Student: A phenylalanine sits amid a largely nonpolar patch on our target, a GNAT family protein from Roseobacteraceae. What suits such a surface?

The target sequence is MHSLNEADKRARLTIGLFGEAHLDRGIGREAICLTLDHAFGDMGLHRVDLRVLSYNQHAIRCYTSCGFVHEGTEREAAWVGGAWHDDWIMGILADEHYERRK

The starting 70-residue minibinder is MSEFLKELMELAKQVGEEEFIRRASKKLYKLGEKEIEEMDERTRKIIEELIAVYAKIFYRILKREIAAAQ

A model of the two together, with the target as the first chain:
Amino acid sequence: MHSLNEADKRARLTIGLFGEAHLDRGIGREAICLTLDHAFGDMGLHRVDLRVLSYNQHAIRCYTSCGFVHEGTEREAAWVGGAWHDDWIMGILADEHYERRK
Amino acid sequence: MSEFLKELMELAKQVGEEEFIRRASKKLYKLGEKEIEEMDERTRKIIEELIAVYAKIFYRILKREIAAAQ
Repeated sequence: MHSLNEADKRARLTIGLFGEAHLDRGIGREAICLTLDHAFGDMGLHRVDLRVLSYNQHAIRCYTSCGFVHEGTEREAAWVGGAWHDDWIMGILADEHYERRK
Repeated sequence: MSEFLKELMELAKQVGEEEFIRRASKKLYKLGEKEIEEMDERTRKIIEELIAVYAKIFYRILKREIAAAQ
């Protein structure tokens, strides 16, 4: 009898590439959604999350369009351009992704 | 168009899928390196797989966009 390790079902998307989500023709959104297909399908993950700078509205809109939900704010967690900025934590669950893909 | 996307577009024009994945994955890893290196080995391997998958998907989308522009 196999028991699932709950830790094995999570992934954290930490790469800044998602800041490119404002790109023409929705390339970033398409790539993110297809990557989530792989994460929740072939890899069997339960959840994916990421961090994004709170002022990066293009990226936030893109992640929201993919089904990511704002889950929290890390106040003044990022030093950028000589100032402290908030980071948003956004996440999506496998069942949420499946419902969107129906 | 961002500088990062421009670099990836040019790379997709110059190399095949395997080399694109290798180079793009390295760039993507470097963007999140600080956070990734603090993760345990199992989580790191999961993230590395997702990075490679993302790079592969990106290559295929970029090649489609390049072909559509011709």

Tutor: We can compare each candidate with the best design so far, the reference. All structures and outcomes here are computed, not measured, so real binding may differ. Substitutions are always in the binder, and the partners they touch belong to the target.

Student: Glu49, in the binder's third helix, hydrogen-bonds to target His38 and rests against Met43. What does Glu49Pro do?

Tutor: It is predicted to diminish binding sharply, leaving no reliable pose. Proline cannot make that hydrogen bond and probably distorts the helix.

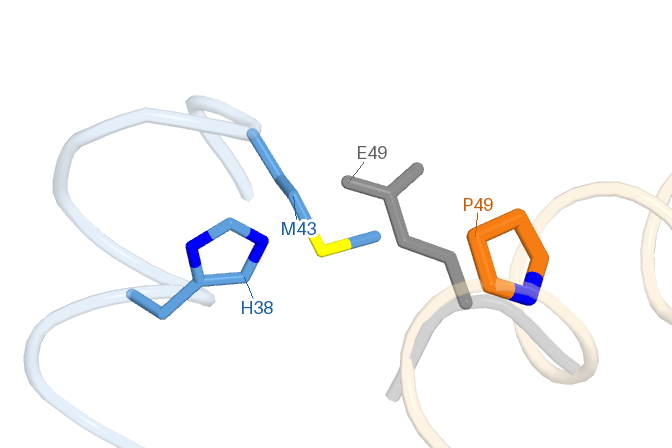
Glu49Pro is overlaid on the reference pose, with the old side chain gray, the new orange, and target His38 and Met43 blue. Dashes in these pictures mark polar contacts in a single prediction; a bond that most other predictions lack is treated as absent in the text.

Student: What about Ser2Leu + Gly32Leu + Phe58Tyr? Ser2 hydrogen-bonds to target Glu20, Gly32 grazes Thr14, and Phe58 meets Ile27.

Tutor: Predicted binding falls steeply, and the binder's placement becomes uncertain. Leucine lacks serine's hydroxyl, but no single substitution can be blamed.

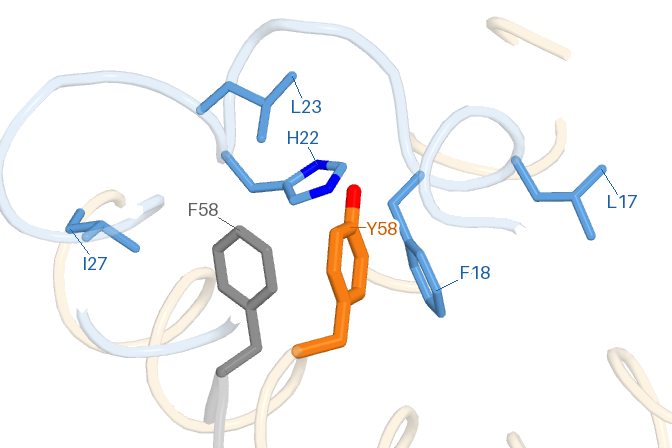
Phe58Tyr appears near target Phe18 and Ile27.

Student: And Ser2Leu + Ile46Met + Glu65Asp? Besides Ser2's hydrogen bond, Ile46 touches target Ala11, Met43 and Leu45, while Glu65 touches Ile27.

Tutor: This candidate is expected to diminish binding greatly, with no dependable pose. Ser2Leu recurs, making it a suspect, though it never appears alone.

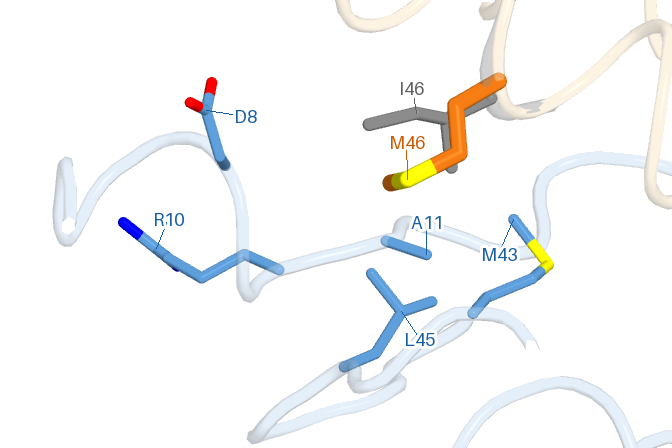
Ile46Met is overlaid on the reference pose beside target Ala11, Met43 and Leu45.

Student: Thr43, in the third helix, has no steady target partner. Does Thr43Asn matter?

Tutor: It is predicted to boost binding greatly and enters the reference. Asn43 only brushes target Arg10, and binder Glu35 loses its salt bridge to Arg51, so the contacts do not explain the gain.

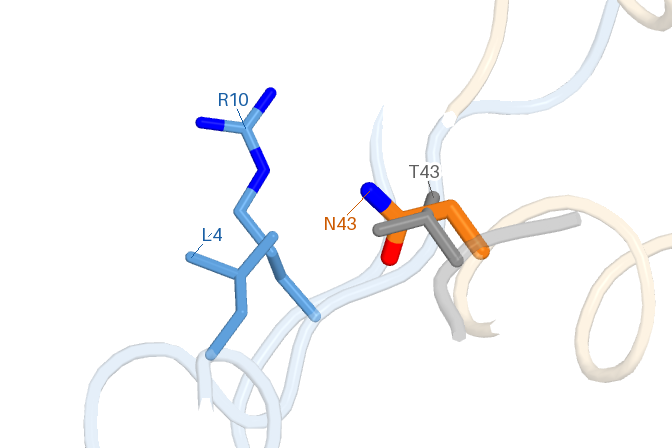
Thr43Asn is shown with target Leu4 and Arg10.

Student: Take Arg42Asp + Glu49Leu + Arg64His. Arg42 skims target Leu4 and Asn5, Glu49 engages His38 and Met43, and Arg64 forms a salt bridge with Glu30.

Tutor: Modelled binding is much diminished, and no convincing complex emerges. Losing both a hydrogen bond and a charge pair is a plausible cause.

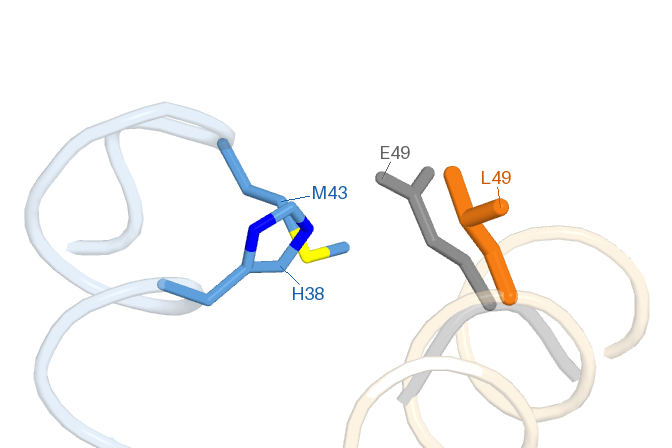
Glu49Leu is overlaid on the reference pose by target His38 and Met43.

Student: How does Phe4Tyr + Leu31Phe + Arg64Lys fare? The old residues meet target Glu20, Gly16 and Glu30, respectively.

Tutor: It is predicted to diminish binding. Tyr4 moves to Ala21, while Phe31 and Lys64 keep their partners. Binder Ile47 loses Leu13 and Phe58 loses Ala31, suggesting looser packing along the third helix.

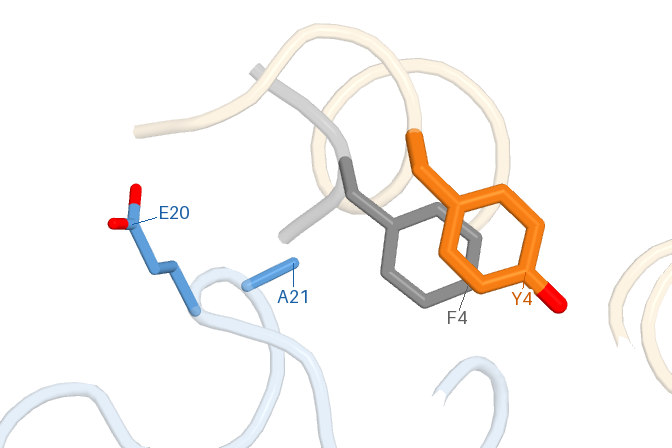
Phe4Tyr appears beside target Glu20 and Ala21.

Student: What of Asn43Asp + Ile51Val + Tyr54Pro? Asn43 brushes target Arg10, Ile51 lies against Leu17, and Tyr54 contacts Phe18 and Ala31.

Tutor: Expect greatly diminished binding, without a trustworthy pose. A mid-helix proline probably disturbs the backbone while removing a large ring, although the other substitutions may contribute.

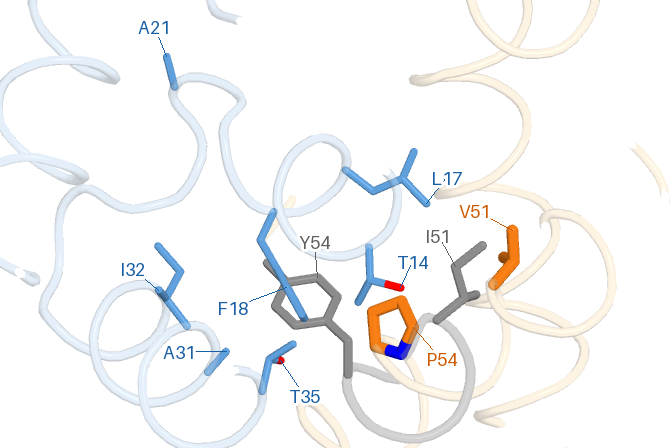
Tyr54Pro and Ile51Val are shown with target Leu17, Phe18 and Ala31.

Student: And Leu5Met + Val53Ala + Tyr54Ile? Leu5 touches target Asp24, Val53 touches His38, and Tyr54 still meets Phe18 and Ala31.

Tutor: Together they are predicted to boost binding, and all join the reference. Met5 reaches Ala21, Ala53 keeps His38, and Ile54 nestles against Leu17, Phe18 and Thr35. Isoleucine plausibly suits this greasy patch, but its share is unclear.

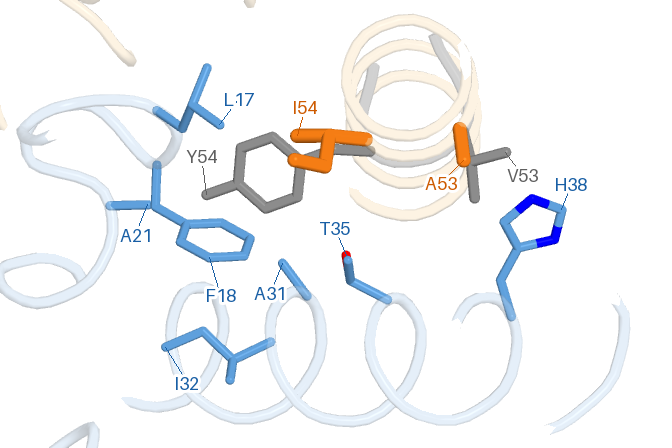
Tyr54Ile and Val53Ala appear with target Leu17, Phe18, Thr35 and His38.

Student: Ile61 sits against target Ile27, Glu30 and Ala31. What happens with Ile61Leu?

Tutor: Predicted binding is about the same, so Ile61 stays. Leucine keeps those partners and adds Leu34, suggesting that either nonpolar shape fits.

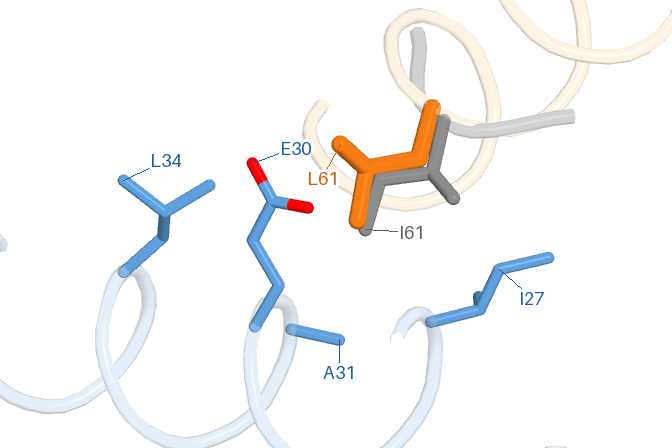
Ile61Leu is shown among target Ile27, Glu30, Ala31 and Leu34.

Student: One helical turn back, Ile57 covers target Ala31, Leu34 and Thr35. What about Ile57Ala?

Tutor: The prediction hardly moves, and the reference stands. Alanine still reaches Ala31 and Leu34, so the extra bulk and the Thr35 contact seem dispensable.

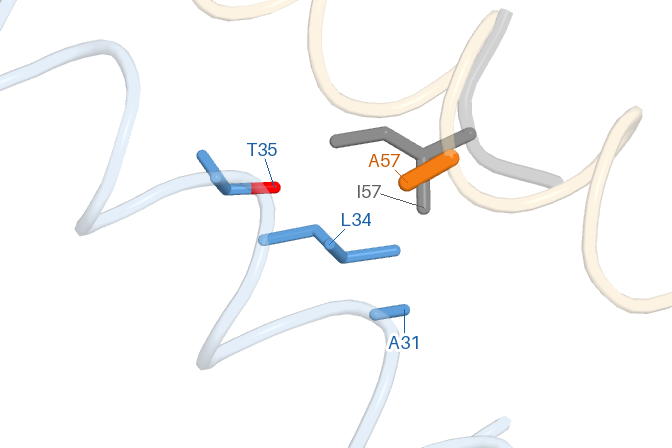
Ile57Ala appears with target Ala31, Leu34 and Thr35.

Student: Met5, in the first helix, touches target Ala21. What does Met5Leu do?

Tutor: Expected binding is essentially unchanged, and Met5 remains. Leucine meets Ile27 instead. The earlier joint gain therefore probably owes more to positions 53 and 54.

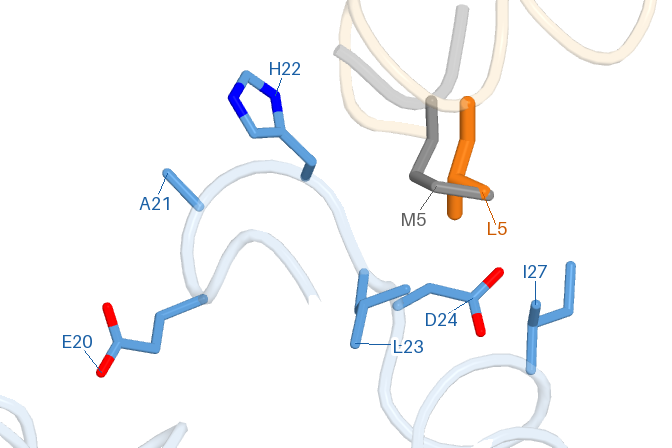
Met5Leu is shown near target Ala21 and Ile27.

Student: Consider Ile36Leu + Asp40Glu + Ile54Lys. Ile36 touches target Thr14, loop residue Asp40 has no stable partner, and Ile54 meets Leu17, Phe18 and Thr35.

Tutor: This is predicted to diminish binding severely. Lys54 pairs with Glu20 and hydrogen-bonds to Leu17's backbone but loses Phe18, while Leu36 and Glu40 make no lasting contact. The binder's amino-terminal end loses contacts too. Placing a charge in a nonpolar patch may cost more than the salt bridge repays.

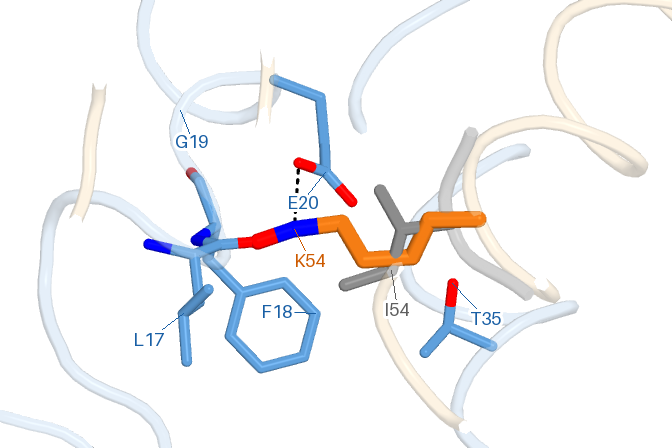
Ile54Lys appears with target Leu17, Phe18 and Glu20.

Student: Arg64 pairs with target Glu30. How does Arg64Asn compare?

Tutor: By itself, it greatly diminishes predicted binding. Asparagine has no steady partner, and binder Phe4 and Ile46 lose contacts as well. It is probably too short, and lacks the charge, to hold Glu30.

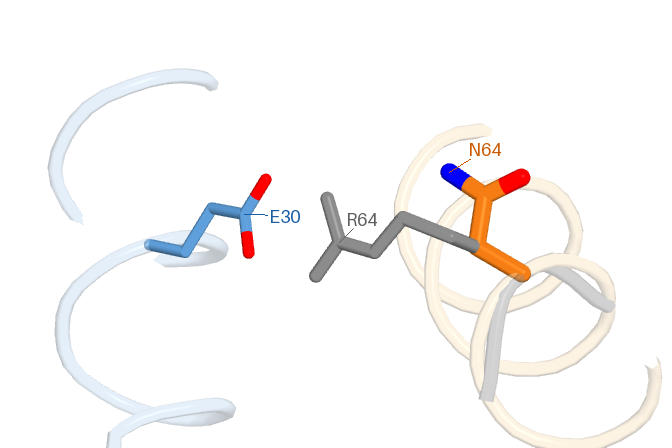
Arg64Asn is shown with target Glu30.

Student: And Arg64Phe, at that same salt bridge?

Tutor: Binding is again predicted to diminish sharply, this time with no credible pose. Bulk apparently cannot replace the positive charge.

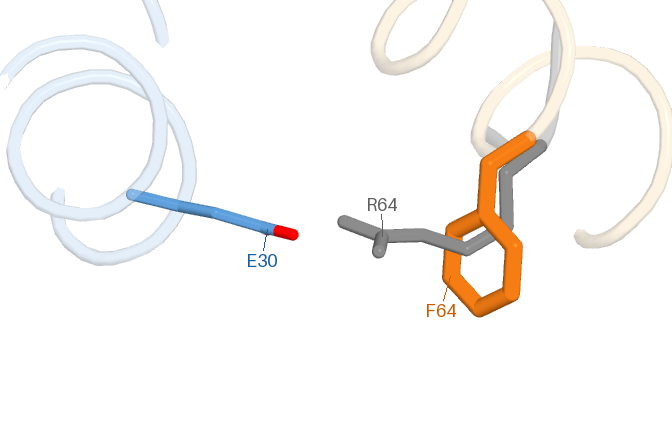
Arg64Phe is shown with target Glu30.

Student: What about Met1Tyr + Glu49Phe + Ile57Gln? Met1 touches target Asp24, Glu49 engages His38 and Met43, and Ile57 covers Ala31, Leu34 and Thr35.

Tutor: Computed binding drops heavily, and the binder shifts. Tyr1 has no steady contact, Phe49 lies on Leu34, Thr35 and His38, and Gln57 moves to Ile27, Glu30 and Ala31. Losing the His38 hydrogen bond may help the helix slide.

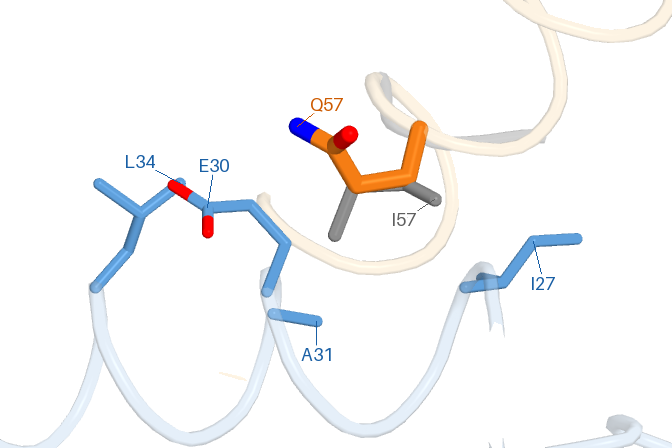
Ile57Gln appears near target Ile27, Glu30 and Ala31, with the old binder overlaid on the new pose.

Student: How about Phe4Glu + Asn43Thr + Ile57Phe? Phe4 now touches target Gly19, Asn43 has no regular partner, and Ile57 sits as before.

Tutor: They are predicted to diminish binding greatly, and the pose is unresolved. Undoing Thr43Asn probably hurts, and a ring at 57 may crowd the target helix.

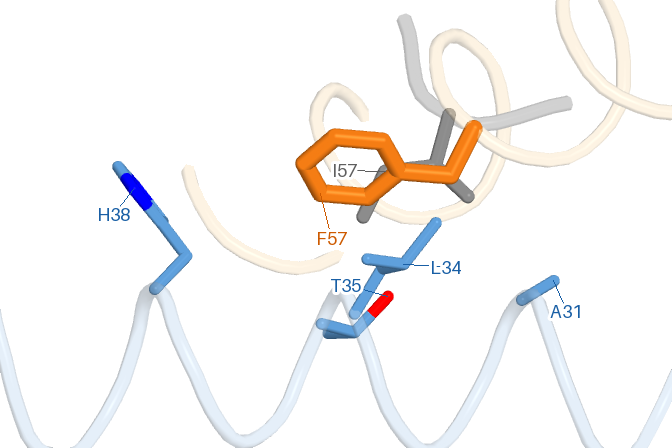
Ile57Phe is shown by target Ala31, Leu34 and Thr35.

Student: Glu35, in the second helix, touches target Thr14 and hydrogen-bonds to Ile15's backbone. What does Glu35Met do?

Tutor: A large loss of binding is predicted. Methionine keeps the Thr14 contact but not the hydrogen bond, suggesting that this target loop needs a polar acceptor.

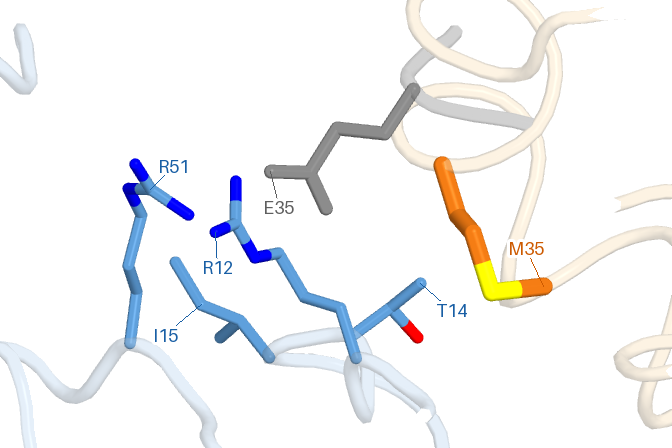
Glu35Met appears beside target Thr14 and Ile15.

Student: And Ile54Tyr + Ile57Ala + Phe58Tyr? Ile54 meets target Leu17, Phe18 and Thr35; Ile57 covers Ala31, Leu34 and Thr35; Phe58 touches Phe18, Ala21 and Ala31.

Tutor: This candidate is predicted to boost binding and becomes the reference. Tyr54 spans Leu17, Phe18, Ala31 and Ile32, Ala57 keeps Ala31 and Leu34, and Tyr58 meets Ile27 and Ala31. Ile57Ala alone is neutral, so the tyrosines probably contribute, perhaps using the room alanine leaves.

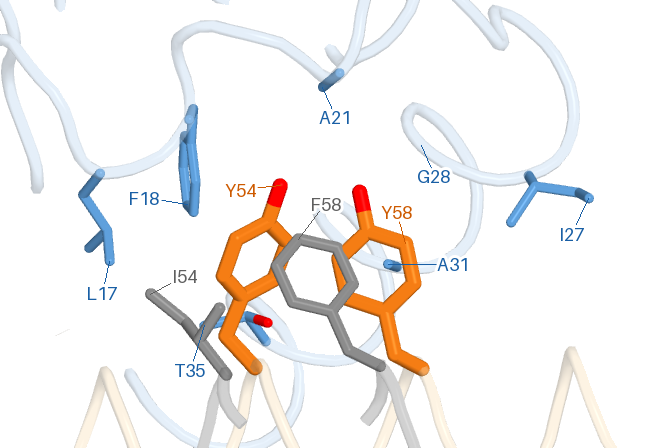
Ile54Tyr and Phe58Tyr are shown with target Leu17, Phe18, Ile27 and Ala31.

Student: Which design comes out best overall?

Tutor: That one, predicted to bind far better than the start. It carries Leu5Met + Thr43Asn + Val53Ala + Ile57Ala + Phe58Tyr.

Its sequence is MSEFMKELMELAKQVGEEEFIRRASKKLYKLGEKEIEEMDERNRKIIEELIAAYAKAYYRILKREIAAAQ

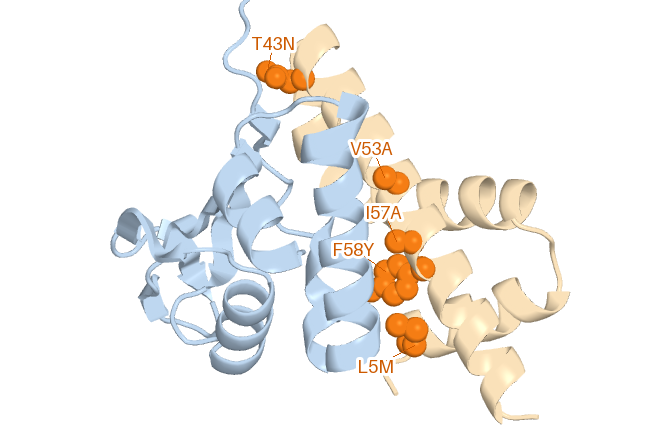
The whole complex shows the target pale blue and the binder pale orange, with side chains that differ from the start as orange spheres.

Student: So what does this target want from a binder?

Tutor: The predictions favor a nonpolar face on the third helix. Binder Ile46, Ile47, Leu50 and Ile51 cover target Ala11, Leu13, Leu17, Ala39 and Met43. Position 54 takes tyrosine or isoleucine against Phe18, and 61 takes isoleucine or leucine against Ile27. Alanine suffices at 53 and 57, with tyrosines at 54 and 58 in the best combination.

Around that face, they favor binder Arg64 for target Glu30, Glu35 for the Ile15 backbone and, less cleanly isolated, Glu49 for His38. Asparagine is preferred at 43, for reasons the contacts leave open. They disfavor removing those polar anchors, putting proline in the third helix and, judging from combined substitutions, placing a charge at 54 or glutamine or phenylalanine at 57.